Minibinder variants against endoribonuclease YbeY

The starting design is an 88-residue minibinder that lays a short strand along a strand of endoribonuclease YbeY from Candidatus Kuenenbacteria and covers the neighbouring surface mostly with loops. All structures and effects described here are predictions from a structural model, and none has been checked by experiment.

Target sequence: MIAIANHTHYQVPHKLVKTVLNKSCRVLKIKATELSVVFVTSAEIRKLNQTYRRQDKPTDVLSFVYCYKRGTLDGEIIICYKLTQRNAEKYRQSVNQEISRLLVHSLLHLIGYDHKETCSAKKMEALENKLINL

Starting binder sequence: SADAKILFSESDVPPFLQEKPLKKLVEKQAKGETEPDDRFSEAHLKKRMRLTKAIQKALKSSSTGKISLATMKKIAKKNGETLEAYSS

The predicted pose of the binder on its target:
Amino acid sequence: MIAIANHTHYQVPHKLVKTVLNKSCRVLKIKATELSVVFVTSAEIRKLNQTYRRQDKPTDVLSFVYCYKRGTLDGEIIICYKLTQRNAEKYRQSVNQEISRLLVHSLLHLIGYDHKETCSAKKMEALENKLINL
Amino acid sequence: SADAKILFSESDVPPFLQEKPLKKLVEKQAKGETEPDDRFSEAHLKKRMRLTKAIQKALKSSSTGKISLATMKKIAKKNGETLEAYSS
Repeated sequence: MIAIANHTHYQVPHKLVKTVLNKSCRVLKIKATELSVVFVTSAEIRKLNQTYRRQDKPTDVLSFVYCYKRGTLDGEIIICYKLTQRNAEKYRQSVNQEISRLLVHSLLHLIGYDHKETCSAKKMEALENKLINL
Repeated sequence: SADAKILFSESDVPPFLQEKPLKKLVEKQAKGETEPDDRFSEAHLKKRMRLTKAIQKALKSSSTGKISLATMKKIAKKNGETLEAYSS
């Protein structure tokens, strides 16, 4: 189950969010999801980024794992629509392609993947590419 | 620790751990105003509501209306949850 909220004036792609996360969860063998996805302003995500990561700047995404036990994932994915739009333009991708990338990236973090070292980064990137192309 | 120095008000809590947005979701689900695949399970809503209420109680008990990140993490742990954040 995926709850979606929009704190911005942009129209946000509800069906894409559900489709990407549900398909990715099936491939990743996540039994159940209790996920919220919230689209926010640059100011809102900057404040959260300062609080939880000690970085006083906007970011395109923040995600929170609340619980992951027995194949059930409880978490929240917070997306800055404005920065996502800017990054999509920079990388010559659609906004929807960039949102899909952020959702997949965030989901992998929520279940314990990281990119702190070269080996783990390569594993995570390969899986991201697989999931993005579903 | 650095977490003891970082102070929170309610607006520093992730959106769906805040009382007002979460109560609004609960009300919409009870009225059947959500899509079936958007609905949280009753057990999950209770779990988030329990954590949200514990955070609110701590904020209301604070003389400044703020609590530390260290206190937030202790509350989450007592409720069998975490508050670990990741970026891109």

Binder T82, E84 and Y86 pair backbone to backbone with target Y66, V65 and S63. Binder P14 to L17 cover a largely hydrophobic patch that includes target V38, Y52, F64 and Y66, while binder F40, H44 and R48 sit near target E34 to S36. Each round changes the template, meaning the best design so far.

Round 1 makes D37V and R39W in a binder loop. D37 grazes target M1 and I2, and R39 grazes M1. For this variant, the predicted strength of binding shrinks. The model finds no reliable placement for the binder, so there are no contacts to explain the loss.

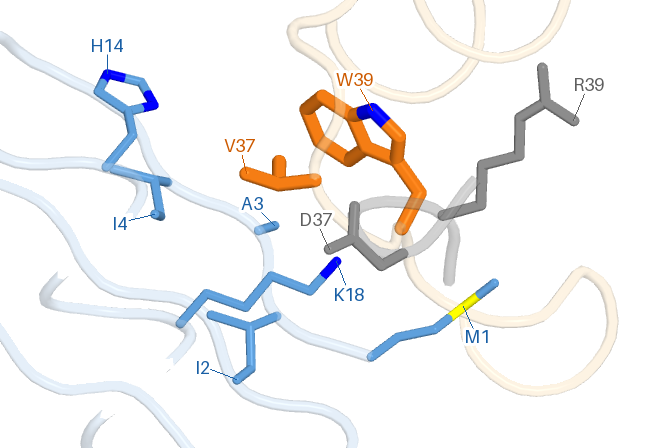
D37V and R39W near target M1, I2 and K18, with old side chains gray, new ones orange and target residues blue. Throughout, dashed lines are the polar contacts of just the one model drawn; the text counts only contacts that most of the models share.

Round 2 makes E81Y. This loop glutamate rests against target Y66, close to the like charge of target D74. The predicted verdict is a large gain, and the variant becomes the template. Y81 keeps the Y66 contact, and binder F16 now reaches that ring too. The tyrosine probably helps both by removing repulsion and by offering a broad packing surface.

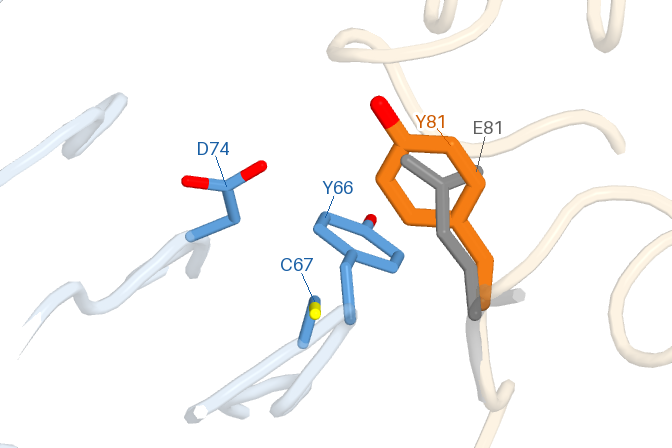
E81Y beside target Y66, C67 and D74.

Round 3 pairs P14R with E84K. Loop residue P14 lies against target Y52 and F64, and strand residue E84 bonds to the backbone of target V65. Relative to the template, the pair makes the modelled interaction far weaker. K84 keeps the backbone bond and R14 adds a salt bridge to target E76, but binder D12 and P15 lose contacts. Replacing the rigid proline may disturb the loop, though the two changes are not separated.

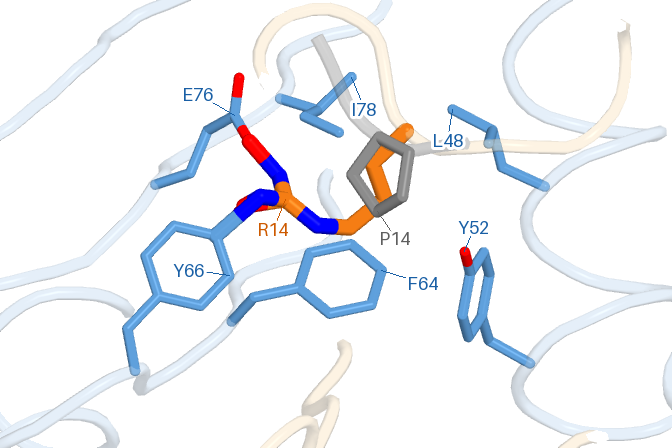
P14R among target Y52, F64, Y66 and E76.

Round 4 combines A2D and P14W. A2, in a loop, only brushes target R54, while P14 sits on target Y52 and F64. For this variant, computed binding strength shrinks sharply. D2 has no lasting contact, and W14 lies instead against target V38, L48, E76 and I78. Binder D12 again loses its bond to target Y52, and binder P15 its contact with target E76. The repeat suggests that proline holds the loop in shape.

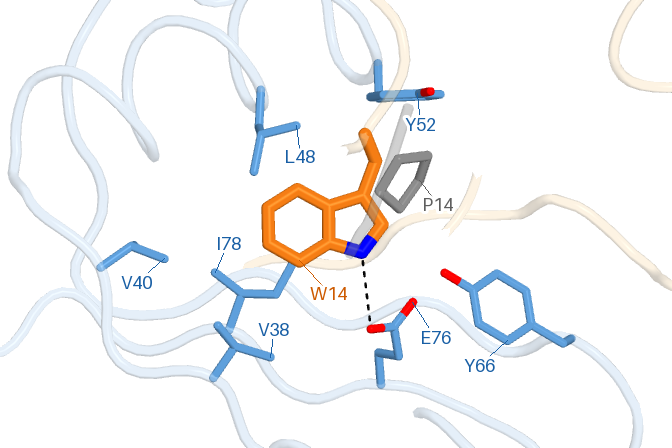
P14W among target V38, L48, Y52, E76 and I78.

Round 5 makes L69F in the third helix, where leucine touches target Y52. The predicted verdict is a loss. F69 touches the same tyrosine, so the contacts do not explain the result.

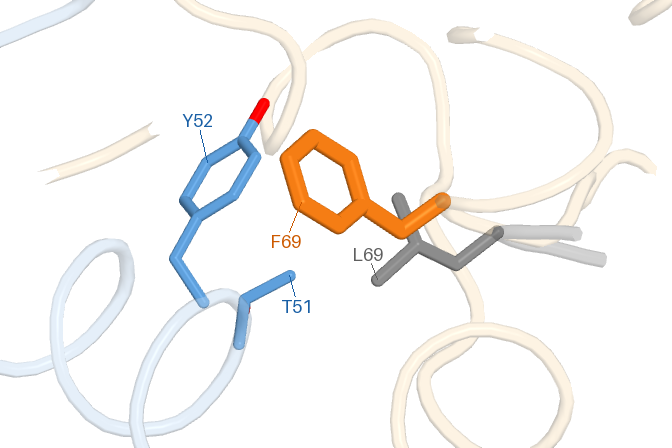
L69F beside target T51 and Y52.

Round 6 makes H44N and T82M. H44, in the second helix, touches target E34 and hydrogen-bonds to target D74; loop residue T82 pairs with the backbone of target Y66. Relative to the template, the modelled interaction is neither stronger nor weaker, and neither change is kept. These contacts all survive, which may explain the tolerance, and M82 adds packing against target V65 without evident benefit.

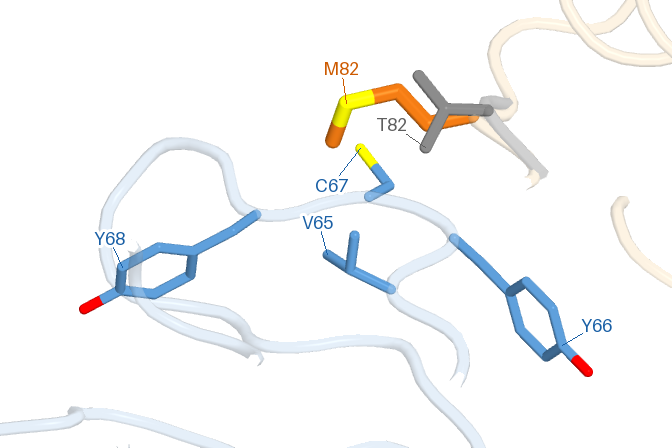
T82M along target V65 to Y68.

Round 7 makes two loop changes, V13L and S87G. V13 skims target Y52. S87 packs against and hydrogen-bonds to target R53, and its backbone bonds to target H109. For this variant, predicted binding strength grows, and both changes enter the template. L13 only skims target L48 and Y52, and G87 gives up the serine's bonds. The contacts offer no clear reason for the gain, and neither change can be credited alone.

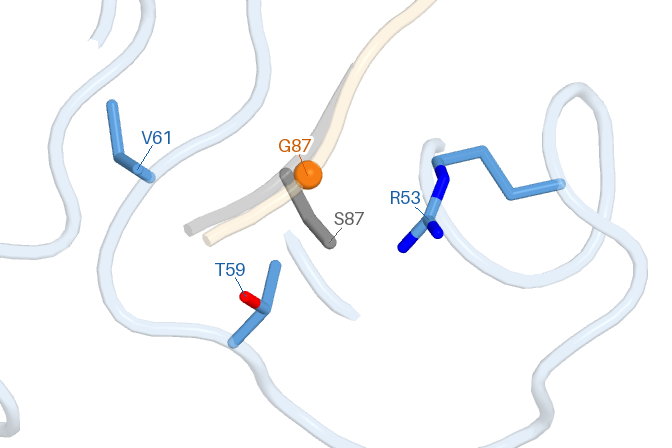
S87G near target R53, T59 and V61.

Round 8 makes F40Y and Y86F. Loop residue F40 lies on target M1 and E34; strand residue Y86 pairs with target S63 and touches target V65 and H109. The computed verdict is neutral, so the template stands. Y40 adds a hydrogen bond to target E34, while F86 keeps the pairing and also reaches target L110. The hydroxyl at binder position 86 looks dispensable, unless the two effects cancel.

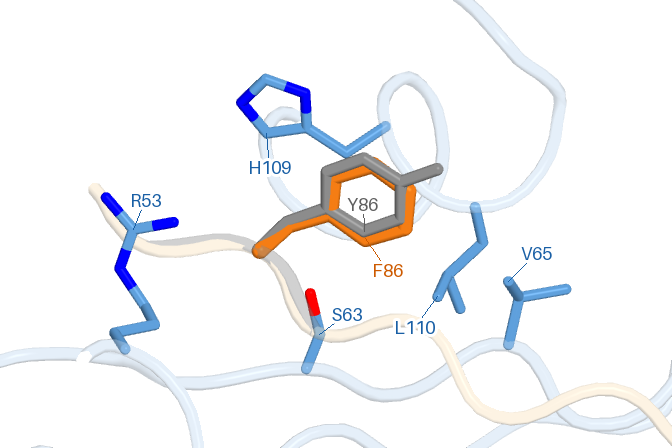
Y86F among target S63, V65, H109 and L110.

Round 9 makes T82S, at the residue paired with the backbone of target Y66. Relative to the template, the predicted interaction is about the same, and threonine stays. S82 keeps the pairing, and its hydroxyl bonds to the backbone of target V65 and Y66. The threonine methyl seems to contribute little.

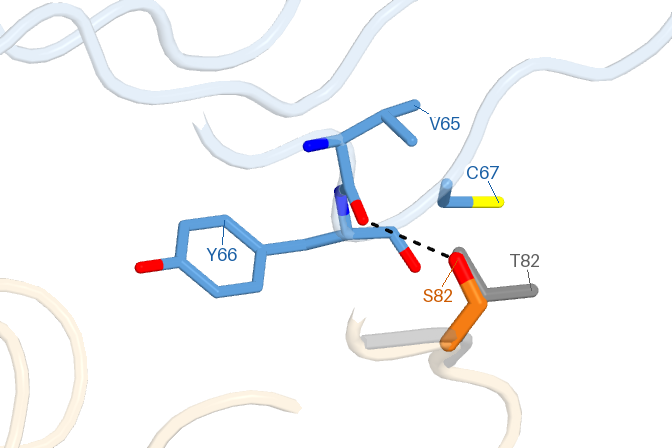
T82S beside target V65, Y66 and C67.

Round 10 makes G87D, where glycine has only glancing contact with target R53, V61, H105 and H109. For this variant, modelled binding strength shrinks, even though D87 forms a salt bridge with target R53. An exposed charge pair may not repay the loss of glycine's backbone freedom just past the strand.

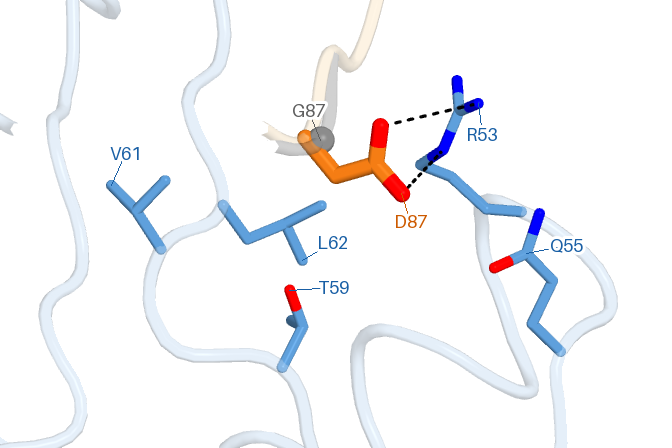
G87D near target R53, T59 and V61.

Round 11 makes F16W. This loop phenylalanine touches target E34, Y66 and E76, and its backbone bonds to E76. The predicted verdict is a large loss. W16 holds on to target E76 but trades E34 and Y66 for A5, S36 and V38. The larger ring probably cannot fit the same spot, and it appears to shift binder P15 as well.

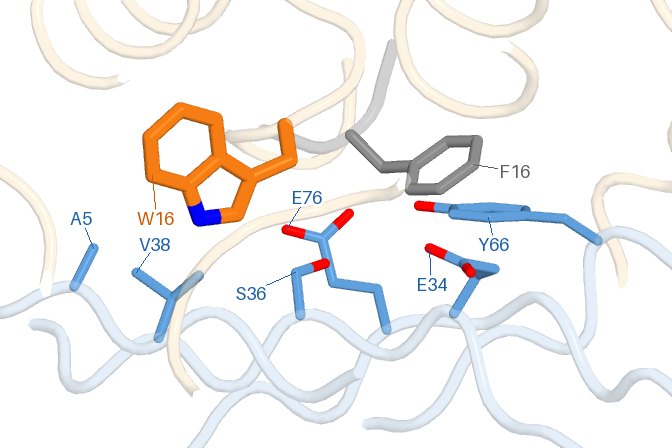
F16W among target E34, S36, V38, Y66 and E76.

Round 12 makes P36A, at a loop proline that just reaches target M1. Relative to the template, the computed interaction is neither stronger nor weaker, and the change is dropped. A36 has no persistent target contact, as fits a peripheral position.

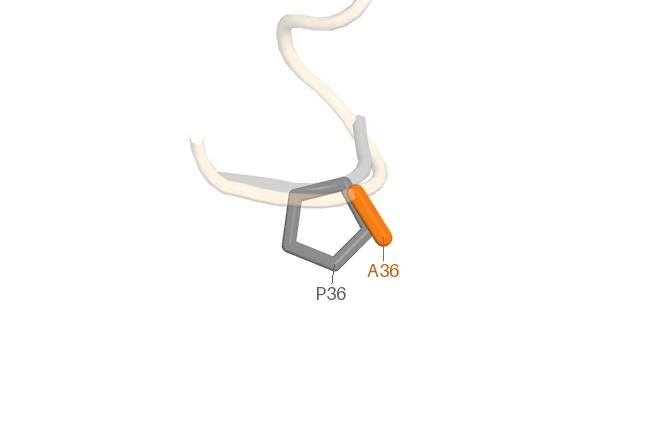
P36A, with no target residue close enough to draw.

Round 13 makes R48N in the second helix, where arginine forms a salt bridge with target E34. For this variant, predicted binding strength falls steeply. N48 only grazes target D74, and binder F16 loses contact with target E34 and Y66. Asparagine likely lacks both the reach and the charge that this acidic patch calls for.

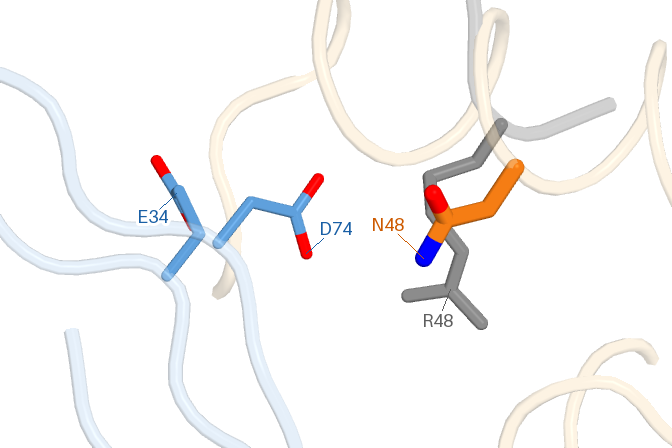
R48N near target E34 and D74.

Round 14 makes Y81Q, replacing the ring that rests on target Y66. The modelled verdict is a large loss. Q81 hardly reaches target Y66 or D74, and binder F16 also leaves Y66. Since glutamine is uncharged, the advantage of tyrosine over glutamate probably owes much to ring packing, beyond any relief of repulsion.

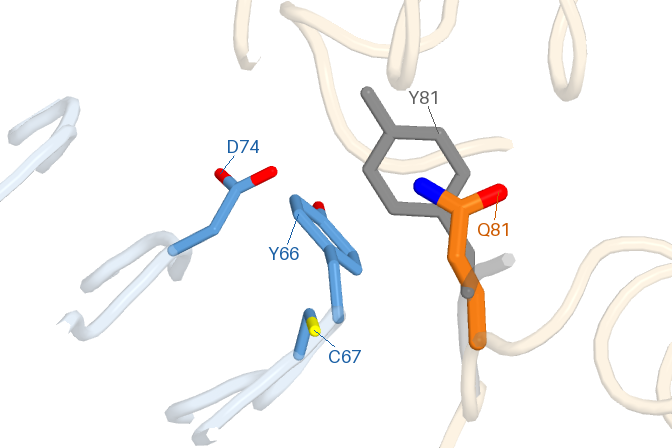
Y81Q beside target Y66, C67 and D74.

Round 15 makes T82V and E84N, at residues paired with the backbone of target Y66 and V65. Relative to the template, the predicted interaction is essentially unchanged, and neither change is carried forward. Both backbone bonds remain, and both new side chains touch target V65. The main chain seems to do the work here.

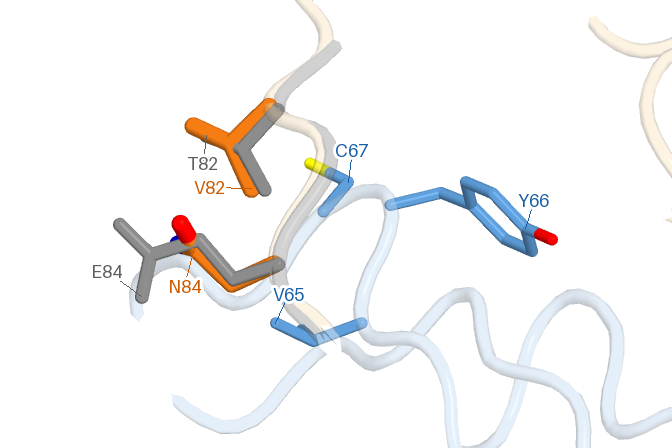
T82V and E84N along target V65, Y66 and C67.

Round 16 makes F40L, where phenylalanine lies against target M1 and E34. For this variant, computed binding strength grows, and it becomes the template. L40 stays on target M1, which binder L25 now touches too. A smaller side chain than phenylalanine or tyrosine may let the first helix settle closer to the target's N-terminus.

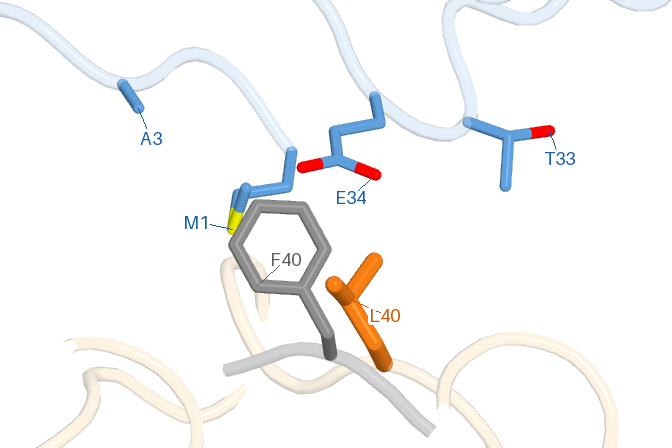
F40L among target M1, A3, T33 and E34.

Round 17 makes A85L and S88R. Strand residue A85 touches target F64, and the backbone of the terminal S88 bonds to target H115. The predicted verdict is a loss. L85 additionally reaches target Y52, R53 and L62, while R88 forms a salt bridge with target D60 but lies near the like charge of target R101. Binder D12 and L83 lose their hold on target Y52. Crowding, repulsion or both could be responsible.

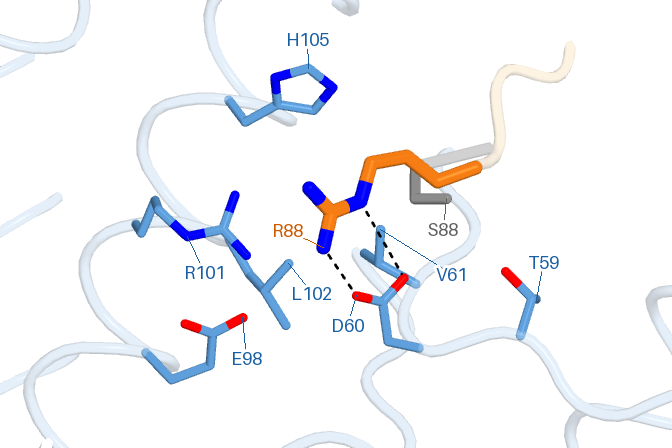
S88R among target T59, D60, R101 and H105.

Round 18 makes L17Y, at a loop leucine that leans on target Y66. Relative to the template, the change makes the modelled interaction weaker. Y17 still touches Y66, but binder L83 no longer does, and binder F16 loses its packing against target E76. The extra bulk may displace these neighbours.

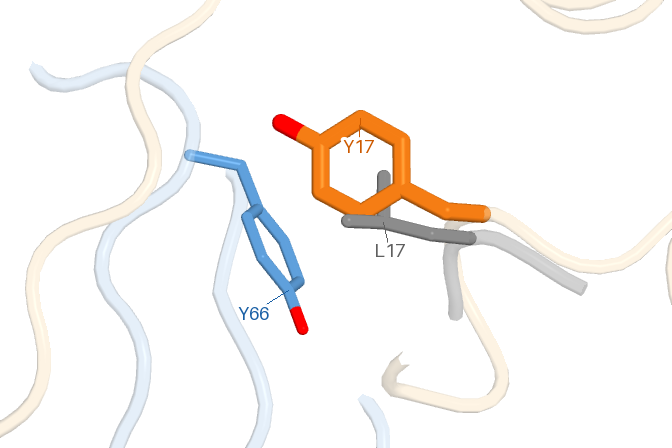
L17Y beside target Y66.

Round 19 makes F8V and L25I. Loop residue F8 rests on target T51, and L25, in the first helix, on target M1. For this variant, predicted binding strength grows, and both changes are kept. V8 only brushes target T51 and Y52, and I25 stays on M1. Binder D38 gains a bond to the backbone of target I2, and binder M72 meets target Y52. The gain may come from this resettling, with the share of each change unknown.

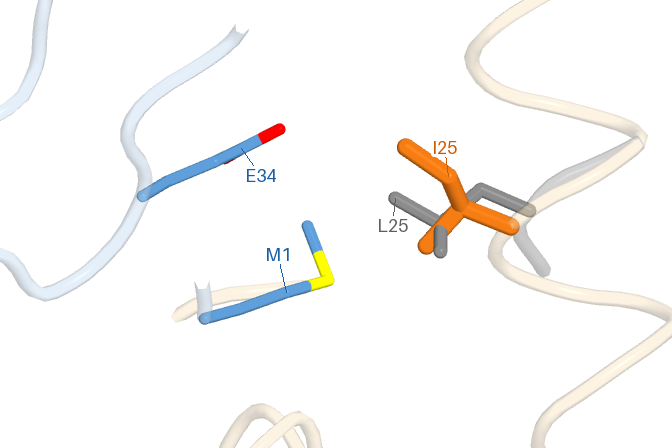
L25I near target M1 and E34.

The best design of the series is the round 19 variant, carrying F8V, V13L, L25I, F40L, E81Y and S87G. It is predicted to bind far better than the start, and its interface is modelled with confidence.

Final binder sequence: SADAKILVSESDLPPFLQEKPLKKIVEKQAKGETEPDDRLSEAHLKKRMRLTKAIQKALKSSSTGKISLATMKKIAKKNGYTLEAYGS

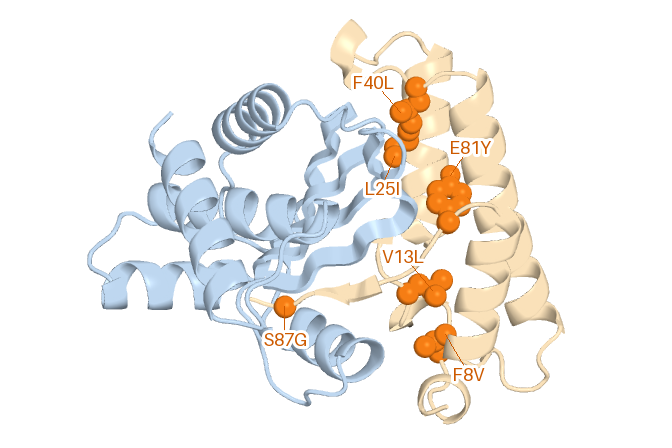
The whole final complex, with the target pale blue, the binder pale orange and side chains that differ from the start as orange spheres.

Against this target, the predictions favor backbone pairing of binder positions 82, 84 and 86 with target Y66, V65 and S63, with considerable freedom in the side chain at 82. Around target Y52, F64 and Y66 they favor a closely fitted hydrophobic group from the binder: tyrosine at 81, phenylalanine at 16, leucine at 17 and 69, and probably proline at 14. Target E34 is best met by a long, positive side chain at binder position 48, and target M1 by leucine rather than a ring at binder position 40.

The predictions disfavor larger aromatics at binder positions 16, 17 and 69, glutamate or glutamine at 81, a short neutral residue at 48 and aspartate at 87. Small residues also look preferable at 85 and 88, although those positions were only changed together. An added salt bridge or extra packing is not expected to help when it unsettles the contacts already around target Y52 and Y66.